# Nanobody design against a bacterial nucleotidyl transferase domain protein

This site on a bacterial polymerase nucleotidyl transferase domain-containing protein poses a mixed chemical problem. Exposed methionine, proline and phenylalanine side chains lie among arginines, a serine and an aspartate, so a nanobody has to cover greasy surface while satisfying the polar groups around it. All structures and binding outcomes here were computed, and none were measured.

Target sequence: MKSILKKTLKEVVAKITKHLNPEKIILFGSYAYGKPGEDSDLDLFIVMESDERASKRRIKVSRLFWDRQMPMDFVVKTPSEVSERLAMGDPFVKKIIEKGKILYERKIN

Starting nanobody: QVQLVESGGGLVQAGGSLRLSCAASGSISFILAMGWYRQAPGKQRELVAAILFNGRINYADSVKGRFTLSRDNAKNTVYLQMNSLKPEDTAVYYCNVDQFDDYWGQGTQVTVSS

Co-folded model of the target and the binder:
């Protein structure tokens, strides 16, 4: 079970990084800090630069996985959006940054 | 395409109460978070209270025990009951809905006189 999840997450990260330019990919929700059920979504928080609306970014990412059998949700924010929400005390973003599981982080030079 | 209708602000004396409401309508899909932020003049907008998709409610430390957030799921509406109001609660209160895109109300003024 755990090894199957690891393989799935590796494939998801590889596909996102191959087609997009994320700074960070974070697992959140029940798979990160809970007990996932049979129908639990794989919840991914993606930090990347974009000139598009968040809903359009989400659709672009979702299309990479259109034929997946596993339910997946994506939240896509820019680095500045993350900074603004943290400064305001947004508990959703705060929990993801503090308790989420980092799956990918671009190296800083 | 989410519209937010805020109501309930106003002027009140210290120690008093107000109840704010925010109704979301339009293209409602999956709400990640819904709640209230506030901004006093010259200050940064800050969390007051928010309810997350899993039902958990988060409060700013400055309002715990005095403010209560509640939700009517059937109406996609949140209410902020504000008791024991203090002059430092004076601010514009903004409704926020995070539905992948971020939606803000126009704000409602709350003024607490001493």
């Amino acid at each position: 079970m755990k090894s199957i999840l690891k393989k799935t997450l590796k494939e998801v990260v590889a596909k996102i990084t191959k087609h997009l330019n994320p700074e960070k990919i974070i697992l959140f929700g029940s798979y990160a800090y809970g007990k996932p059920g049979e129908d639990s979504d794989l919840d991914l928080f993606i930090v990347m630069e974009s000139d598009e609306r968040a809903s359009k970014r989400r659709i672009k990412v979702s299309r990479l996985f259109w034929d997946r059998q596993m339910p997946m949700d994506f939240v896509v924010k820019t680095p500045s959006e993350v900074s603004e929400r943290l400064a305001m005390g947004d508990p959703f973003v705060k929990k993801i940054i503090e308790k989420g599981k980092i799956l990918y982080e671009r190296k800083i030079n | 395409q989410v519209q937010l209708v805020e109501s309930g602000g106003g002027l009140v004396q210290a120690g008093g109460s107000l109840r704010l409401s925010c109704a979301a309508s339009g293209s409602i899909s999956f709400i990640l978070a819904m709640g209230w932020y506030r901004q006093a003049p010259g200050k940064q907008r800050e969390l007051v209270a928010a309810i997350l998709f899993n039902g958990r409610i988060n409060y700013a430390d400055s309002v715990k025990g005095r403010f209560t957030l509640s939700r009517d799921n059937a109406k996609n509406t949140v209410y902020l009951q504000m008791n024991s109001l203090k002059p430092e609660d004076t601010a514009v209160y903004y409704c926020n809905v995070d539905q992948f895109d971020d939606y803000w109300g126009q704000g409602t003024q709350v003024t607490v006189s001493s």

Numbering is sequential along each chain rather than by an antibody scheme. Each design was made from the running best and compared with it.

## 1. Phe100→Glu

Phe100, in the binder's CDR3, lay against the target's Arg58 and Val75. With Phe100→Glu, predicted affinity fell. The variant had no reliable pose; a carboxylate may have been poorly suited to the nonpolar valine, despite the nearby arginine.

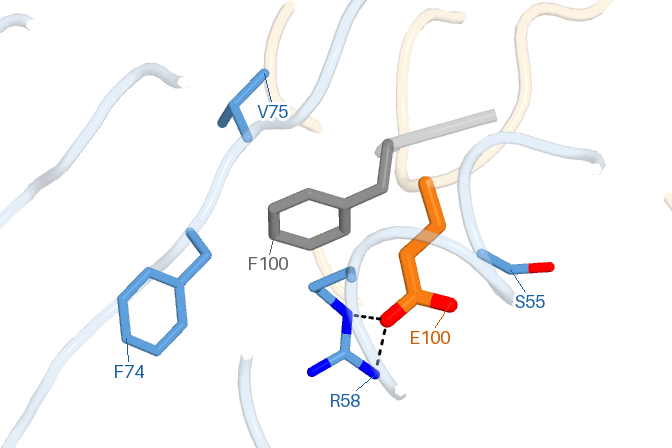
Phe100→Glu near target Ser55, Arg58, Phe74 and Val75, with the old side chain gray, the new one orange and target residues blue. Each close-up shows one of several predicted models, with close polar atoms joined by dashes; some don't hold up in repeat predictions, and the text doesn't count them.

## 2. Phe53→Leu

Phe53, in CDR2, rested on the target's Phe92. The Phe53→Leu variant was predicted to bind more weakly than the running best. Leucine kept no stable contact with the target, suggesting that the reach or flat face of an aromatic ring mattered here.

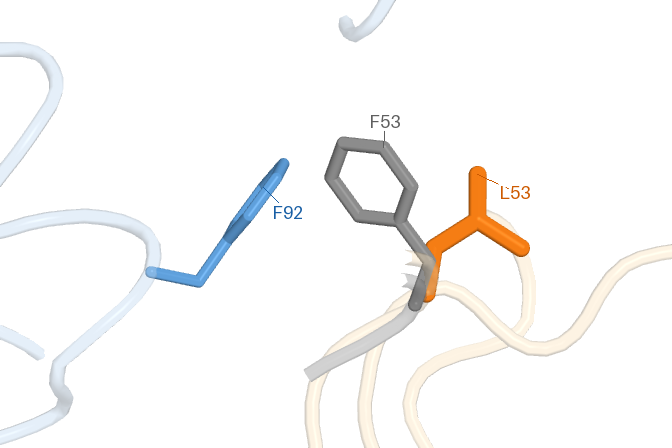
Phe53→Leu near target Phe92.

## 3. Ala50→Ile

Ala50, in CDR2, sat against the target's Pro91. For Ala50→Ile, predicted binding got much worse. The complex could not be modelled with confidence, and the likeliest explanation was too little room for a branched side chain against the rigid proline.

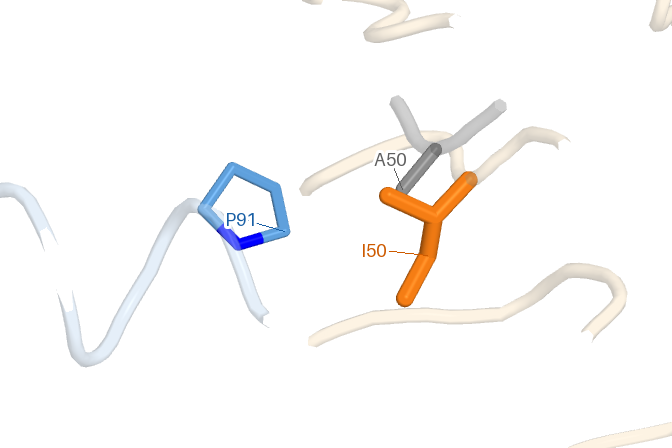
Ala50→Ile near target Pro91.

## 4. Asp102→Glu

Asp102, in CDR3, formed a salt bridge with the target's Arg85. With Asp102→Glu, computed affinity dropped, and the pose became uncertain. The charge was unchanged, so the extra methylene may have misplaced the polar group.

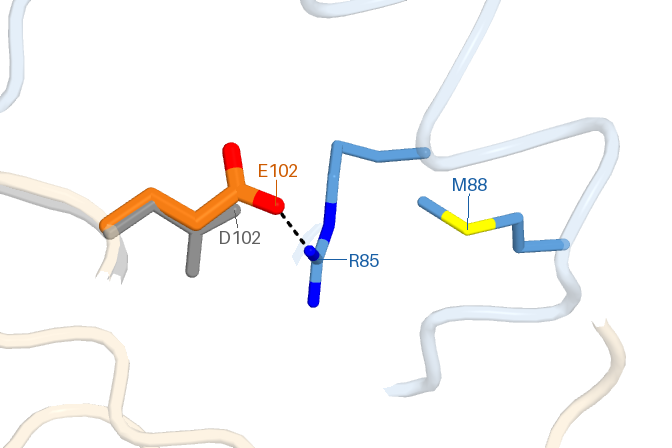
Asp102→Glu near target Arg85 and Met88.

## 5. Leu52→Phe

Leu52 was another CDR2 residue touching the target's Phe92. Predicted binding of the Leu52→Phe variant was far weaker than that of the running best. No dependable pose emerged. The larger ring perhaps crowded a patch already shared with binder Leu32 and Phe53.

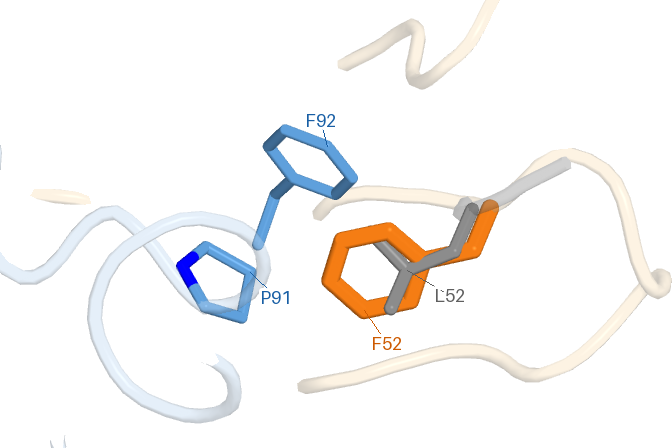
Leu52→Phe, laid onto the earlier design's pose, near target Pro91 and Phe92.

## 6. Ala50→Asn

This substitution put an amide where the binder's alanine methyl met the target's Pro91. When it came to Ala50→Asn, modelled binding worsened sharply, leaving no trustworthy pose. Asparagine and isoleucine differ in polarity but are both larger than alanine, which pointed to a size limit.

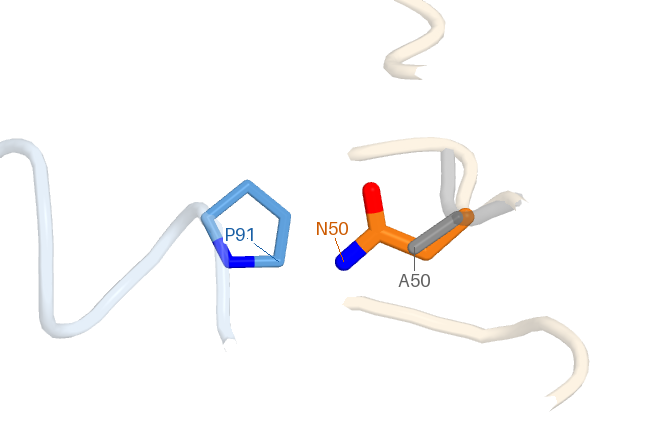
Ala50→Asn, laid onto the earlier design's pose, near target Pro91.

## 7. Asp101→Asn

Asp101, in CDR3, hydrogen-bonded to the backbone of the target's Ala54 and Ser55, and both bonded to and packed against the serine itself. With Asp101→Asn, predicted affinity fell steeply, and the binder could not be placed reliably. Those target residues begin a helix, where exposed backbone NH groups typically favor a carboxylate. A neutral amide probably capped it less well.

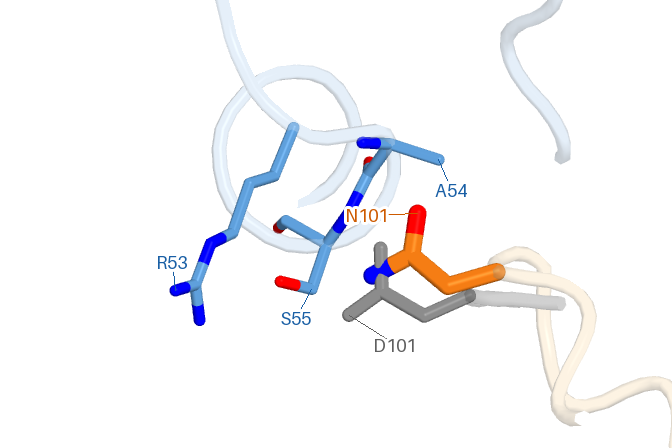
Asp101→Asn, laid onto the earlier design's pose, near target Arg53, Ala54 and Ser55.

## 8. Gln99→Met + Phe100→Leu

In CDR3, Gln99 had no persistent target contact, while Phe100 lay on the target's Arg58 and Val75. The double variant was predicted to bind far more weakly than the running best. Its pose was too uncertain to interpret, and neither substitution could be blamed alone.

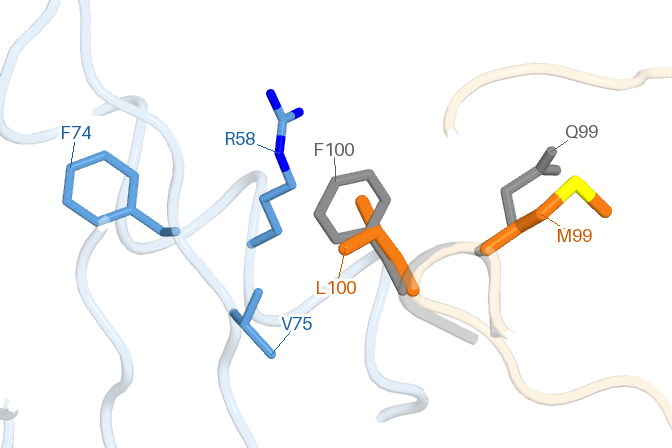
Gln99→Met + Phe100→Leu near target Arg58, Phe74 and Val75.

## 9. Phe100→Ala

Here the binder ring touching the target's Arg58 and Val75 was cut back to a methyl. For Phe100→Ala, predicted binding got better, and this became the running best. Ala100 packed against target Ser55 instead. A small side chain may have let CDR3 settle against the start of the helix, which would also fit the results with the longer glutamate and leucine.

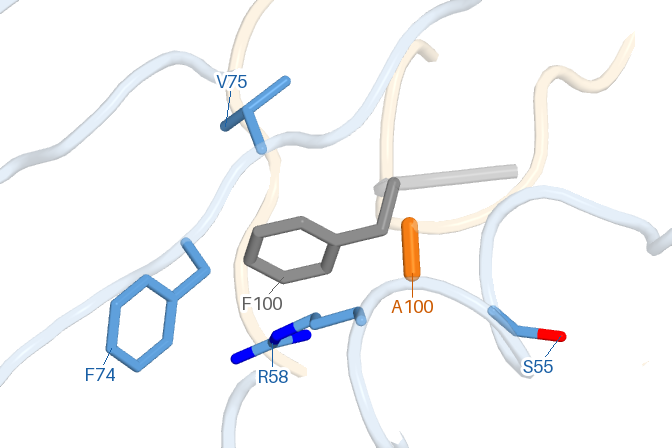
Phe100→Ala near target Ser55, Arg58, Phe74 and Val75.

## 10. Asp101→Glu

This substitution lengthened the binder side chain that hydrogen-bonded to the target's Ala54 and Ser55. With Asp101→Glu, computed affinity fell a long way, and no convincing pose was found. Taken with the asparagine result, this suggested that the helix end required both aspartate's charge and its short reach.

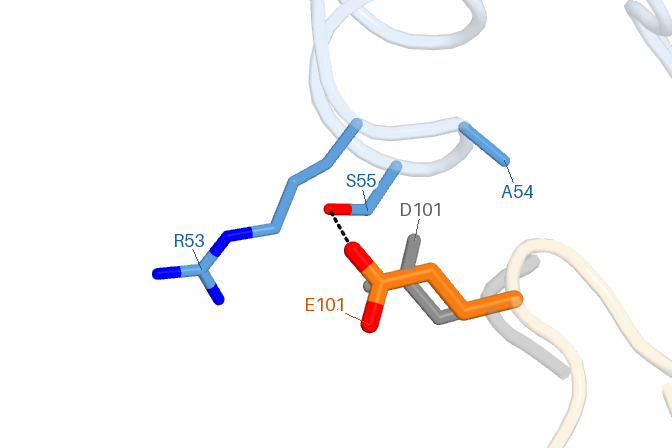
Asp101→Glu near target Arg53, Ala54 and Ser55.

## 11. Ser29→Gly

Ser29, in CDR1, made no lasting contact with the target. Predicted binding of the Ser29→Gly variant was on par with the running best, which was retained. Glycine also stayed clear of the target, consistent with a position outside the interface.

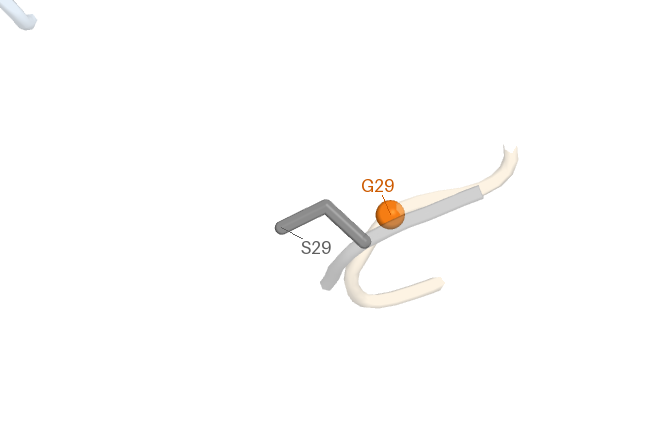
Ser29→Gly, with no target residue close enough to be drawn.

## 12. Phe53→Tyr

In the running best, binder Phe53 touched the target's Phe28 as well as Phe92. When it came to Phe53→Tyr, modelled binding improved, and the substitution was carried forward. Tyrosine kept both aromatic partners, preserving the ring that leucine had lacked. The contacts did not explain the gain, as no new hydrogen bond appeared.

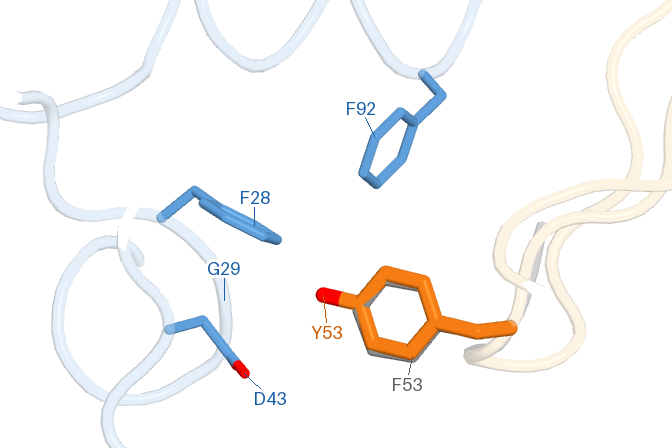
Phe53→Tyr near target Phe28, Gly29, Asp43 and Phe92.

## 13. Leu32→Gly

Leu32, in CDR1, now lay against the target's Val75 and Phe92. With Leu32→Gly, predicted affinity stayed about where it was, and the running best stood. Glycine only grazed Phe92, and binder Asp101 lost a contact with target Arg53. However, binder Ile31 gained packing on target Asp73 and Val75, and binder Asp98 on target Arg85, which may have compensated.

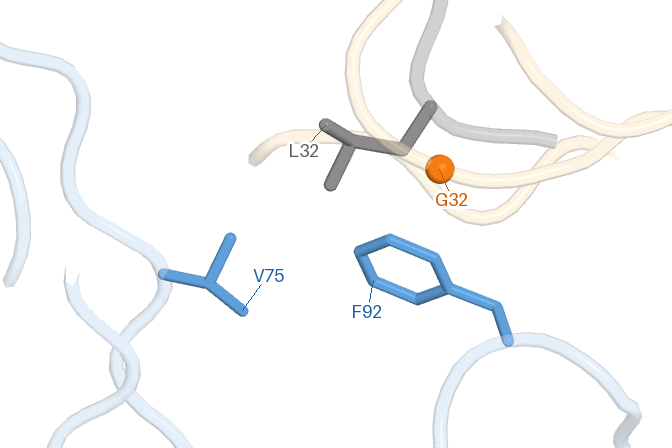
Leu32→Gly near target Val75 and Phe92.

## 14. Asn96→Arg + Tyr103→Arg

In CDR3, Asn96 hydrogen-bonded to the target's Arg85, while Tyr103 had no regular partner on the target. This variant was predicted to bind more weakly than the running best. The binder adopted a different pose, with Arg96 against target Trp66 and near the like-charged Lys15, and Arg103 still unengaged. Repulsion from target Arg85 may have disfavored the original pose, though the substitutions were not tested separately.

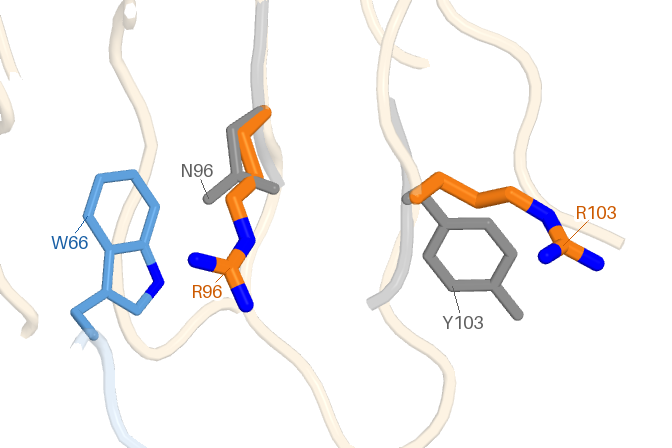
Asn96→Arg + Tyr103→Arg near target Trp66, with the old binder laid onto the new pose.

## 15. Tyr53→Phe + Gln99→Met

Binder Tyr53 packed against the target's Phe28 and Phe92, and Gln99 had no consistent contact. For this pair, predicted binding got worse. Phe53 kept only Phe92, and Met99 found no partner. The result agreed with the earlier preference for tyrosine, although methionine could also have contributed.

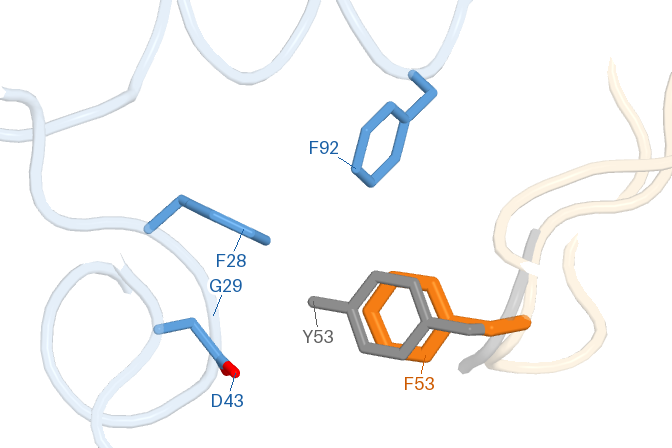
Tyr53→Phe near target Phe28, Gly29, Asp43 and Phe92.

## 16. Leu32→Ile + Asp102→Ser

Binder Leu32 touched the target's Val75 and Phe92, and Asp102 was salt-bridged to its Arg85. With Leu32→Ile + Asp102→Ser, predicted affinity rose, and both substitutions entered the running best. Ile32 kept the Phe92 contact, while binder Leu52 lost its own. Ser102 hydrogen-bonded to Arg85, and binder Asp98 switched its salt bridge from target Lys77 to Arg85. Removing one carboxylate may have freed the arginine for the other, but neither substitution could be credited alone.

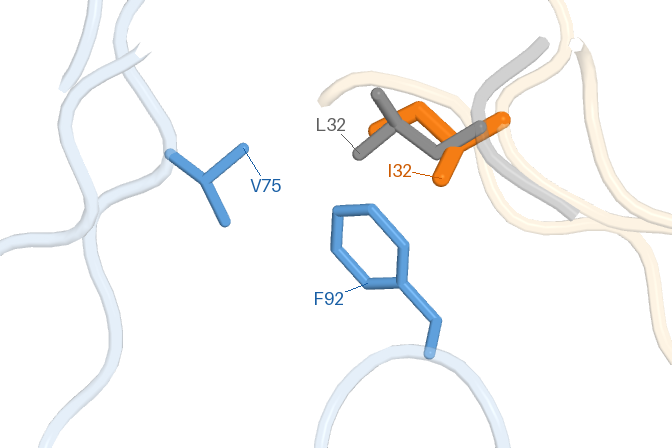
Leu32→Ile near target Val75 and Phe92.

## 17. Ala50→Gly + Ala100→Ile

Binder Ala50 by now only brushed the target's Pro91, and Ala100 rested on its Ser55. Computed binding of this variant was far weaker than that of the running best. Gly50 made no stable contact, Ile100 touched target Ser55 and Arg58, and binder Tyr53 lost target Phe92. Either a looser CDR2 or renewed bulk at position 100 could have been responsible.

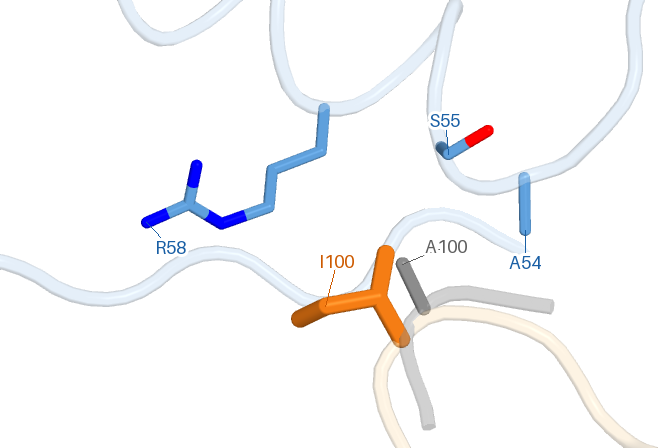
Ala100→Ile near target Ala54, Ser55 and Arg58.

## 18. Ser102→Gly

Binder Ser102 hydrogen-bonded to the target's Arg85. For Ser102→Gly, predicted binding got much worse. Glycine lost that bond, and the salt bridge from binder Asp98 to Arg85 disappeared too. A short polar side chain here seemed to help organize the network around the arginine.

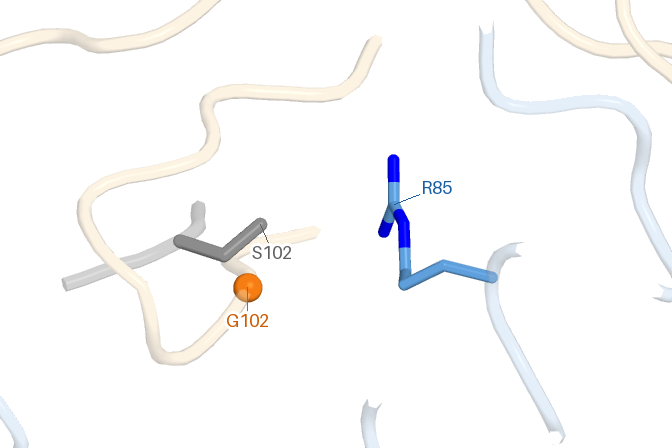
Ser102→Gly near target Arg85.

## 19. Asp101→Arg

Binder Asp101 still held its hydrogen bonds to the target's Ala54 and Ser55. With Asp101→Arg, predicted affinity dropped sharply, and no credible pose remained. A long, positive side chain was presumably unable to accept bonds from the backbone NH groups, and may have been repelled by nearby target arginines.

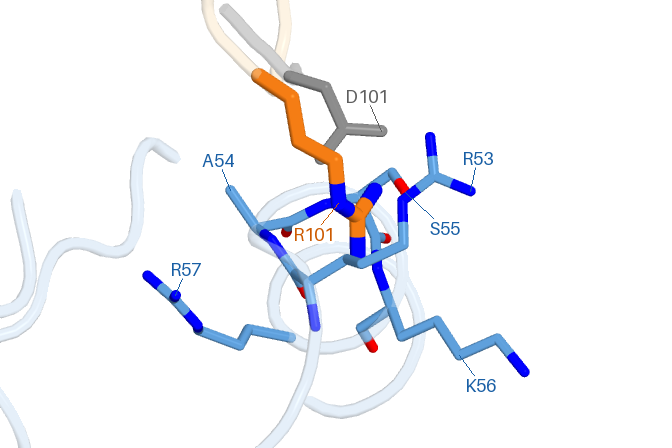
Asp101→Arg, laid onto the earlier design's pose, near target Arg53, Ala54, Ser55, Lys56 and Arg57.

## What the target wants from a binder

The overall best was design 16, carrying Leu32→Ile + Phe53→Tyr + Phe100→Ala + Asp102→Ser. It was predicted to bind far better than the starting nanobody, with a confidently modelled interface.

Final nanobody: QVQLVESGGGLVQAGGSLRLSCAASGSISFIIAMGWYRQAPGKQRELVAAILYNGRINYADSVKGRFTLSRDNAKNTVYLQMNSLKPEDTAVYYCNVDQADSYWGQGTQVTVSS

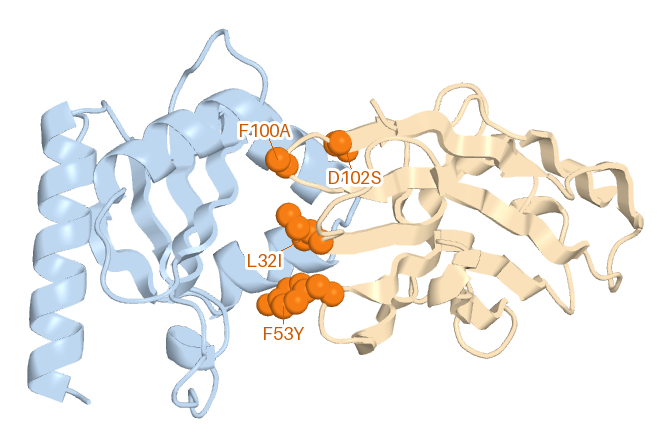
The whole final complex, with the target pale blue, the binder pale orange and side chains that differ from the start as orange spheres.

At the start of the target's Ala54–Ser55 helix, the predictions favored aspartate at binder position 101 and a small alanine at 100. Around target Arg85, they favored a polar network of binder Tyr37, Asn96, Asp98 and Ser102. On target Phe92, they favored an aromatic ring at binder position 53, preferably tyrosine, accompanied by Ile32 at a more tolerant position.

Binder Tyr37, Arg45 and Trp104 covered target Met88, while binder Leu47 made a backbone hydrogen bond to it and packed on target Gly89 and Pro91. Binder Asn58 also touched that proline. These positions were never varied, so their preferences remained untested.

The predictions argued against enlarging binder Ala50 or Leu52, placing leucine at 53 or glutamate or glycine at 102, and, less conclusively, introducing positive charge facing target Arg85. Most consistently, they favored leaving Asp101 alone, since changing its charge or its length carried a large predicted cost.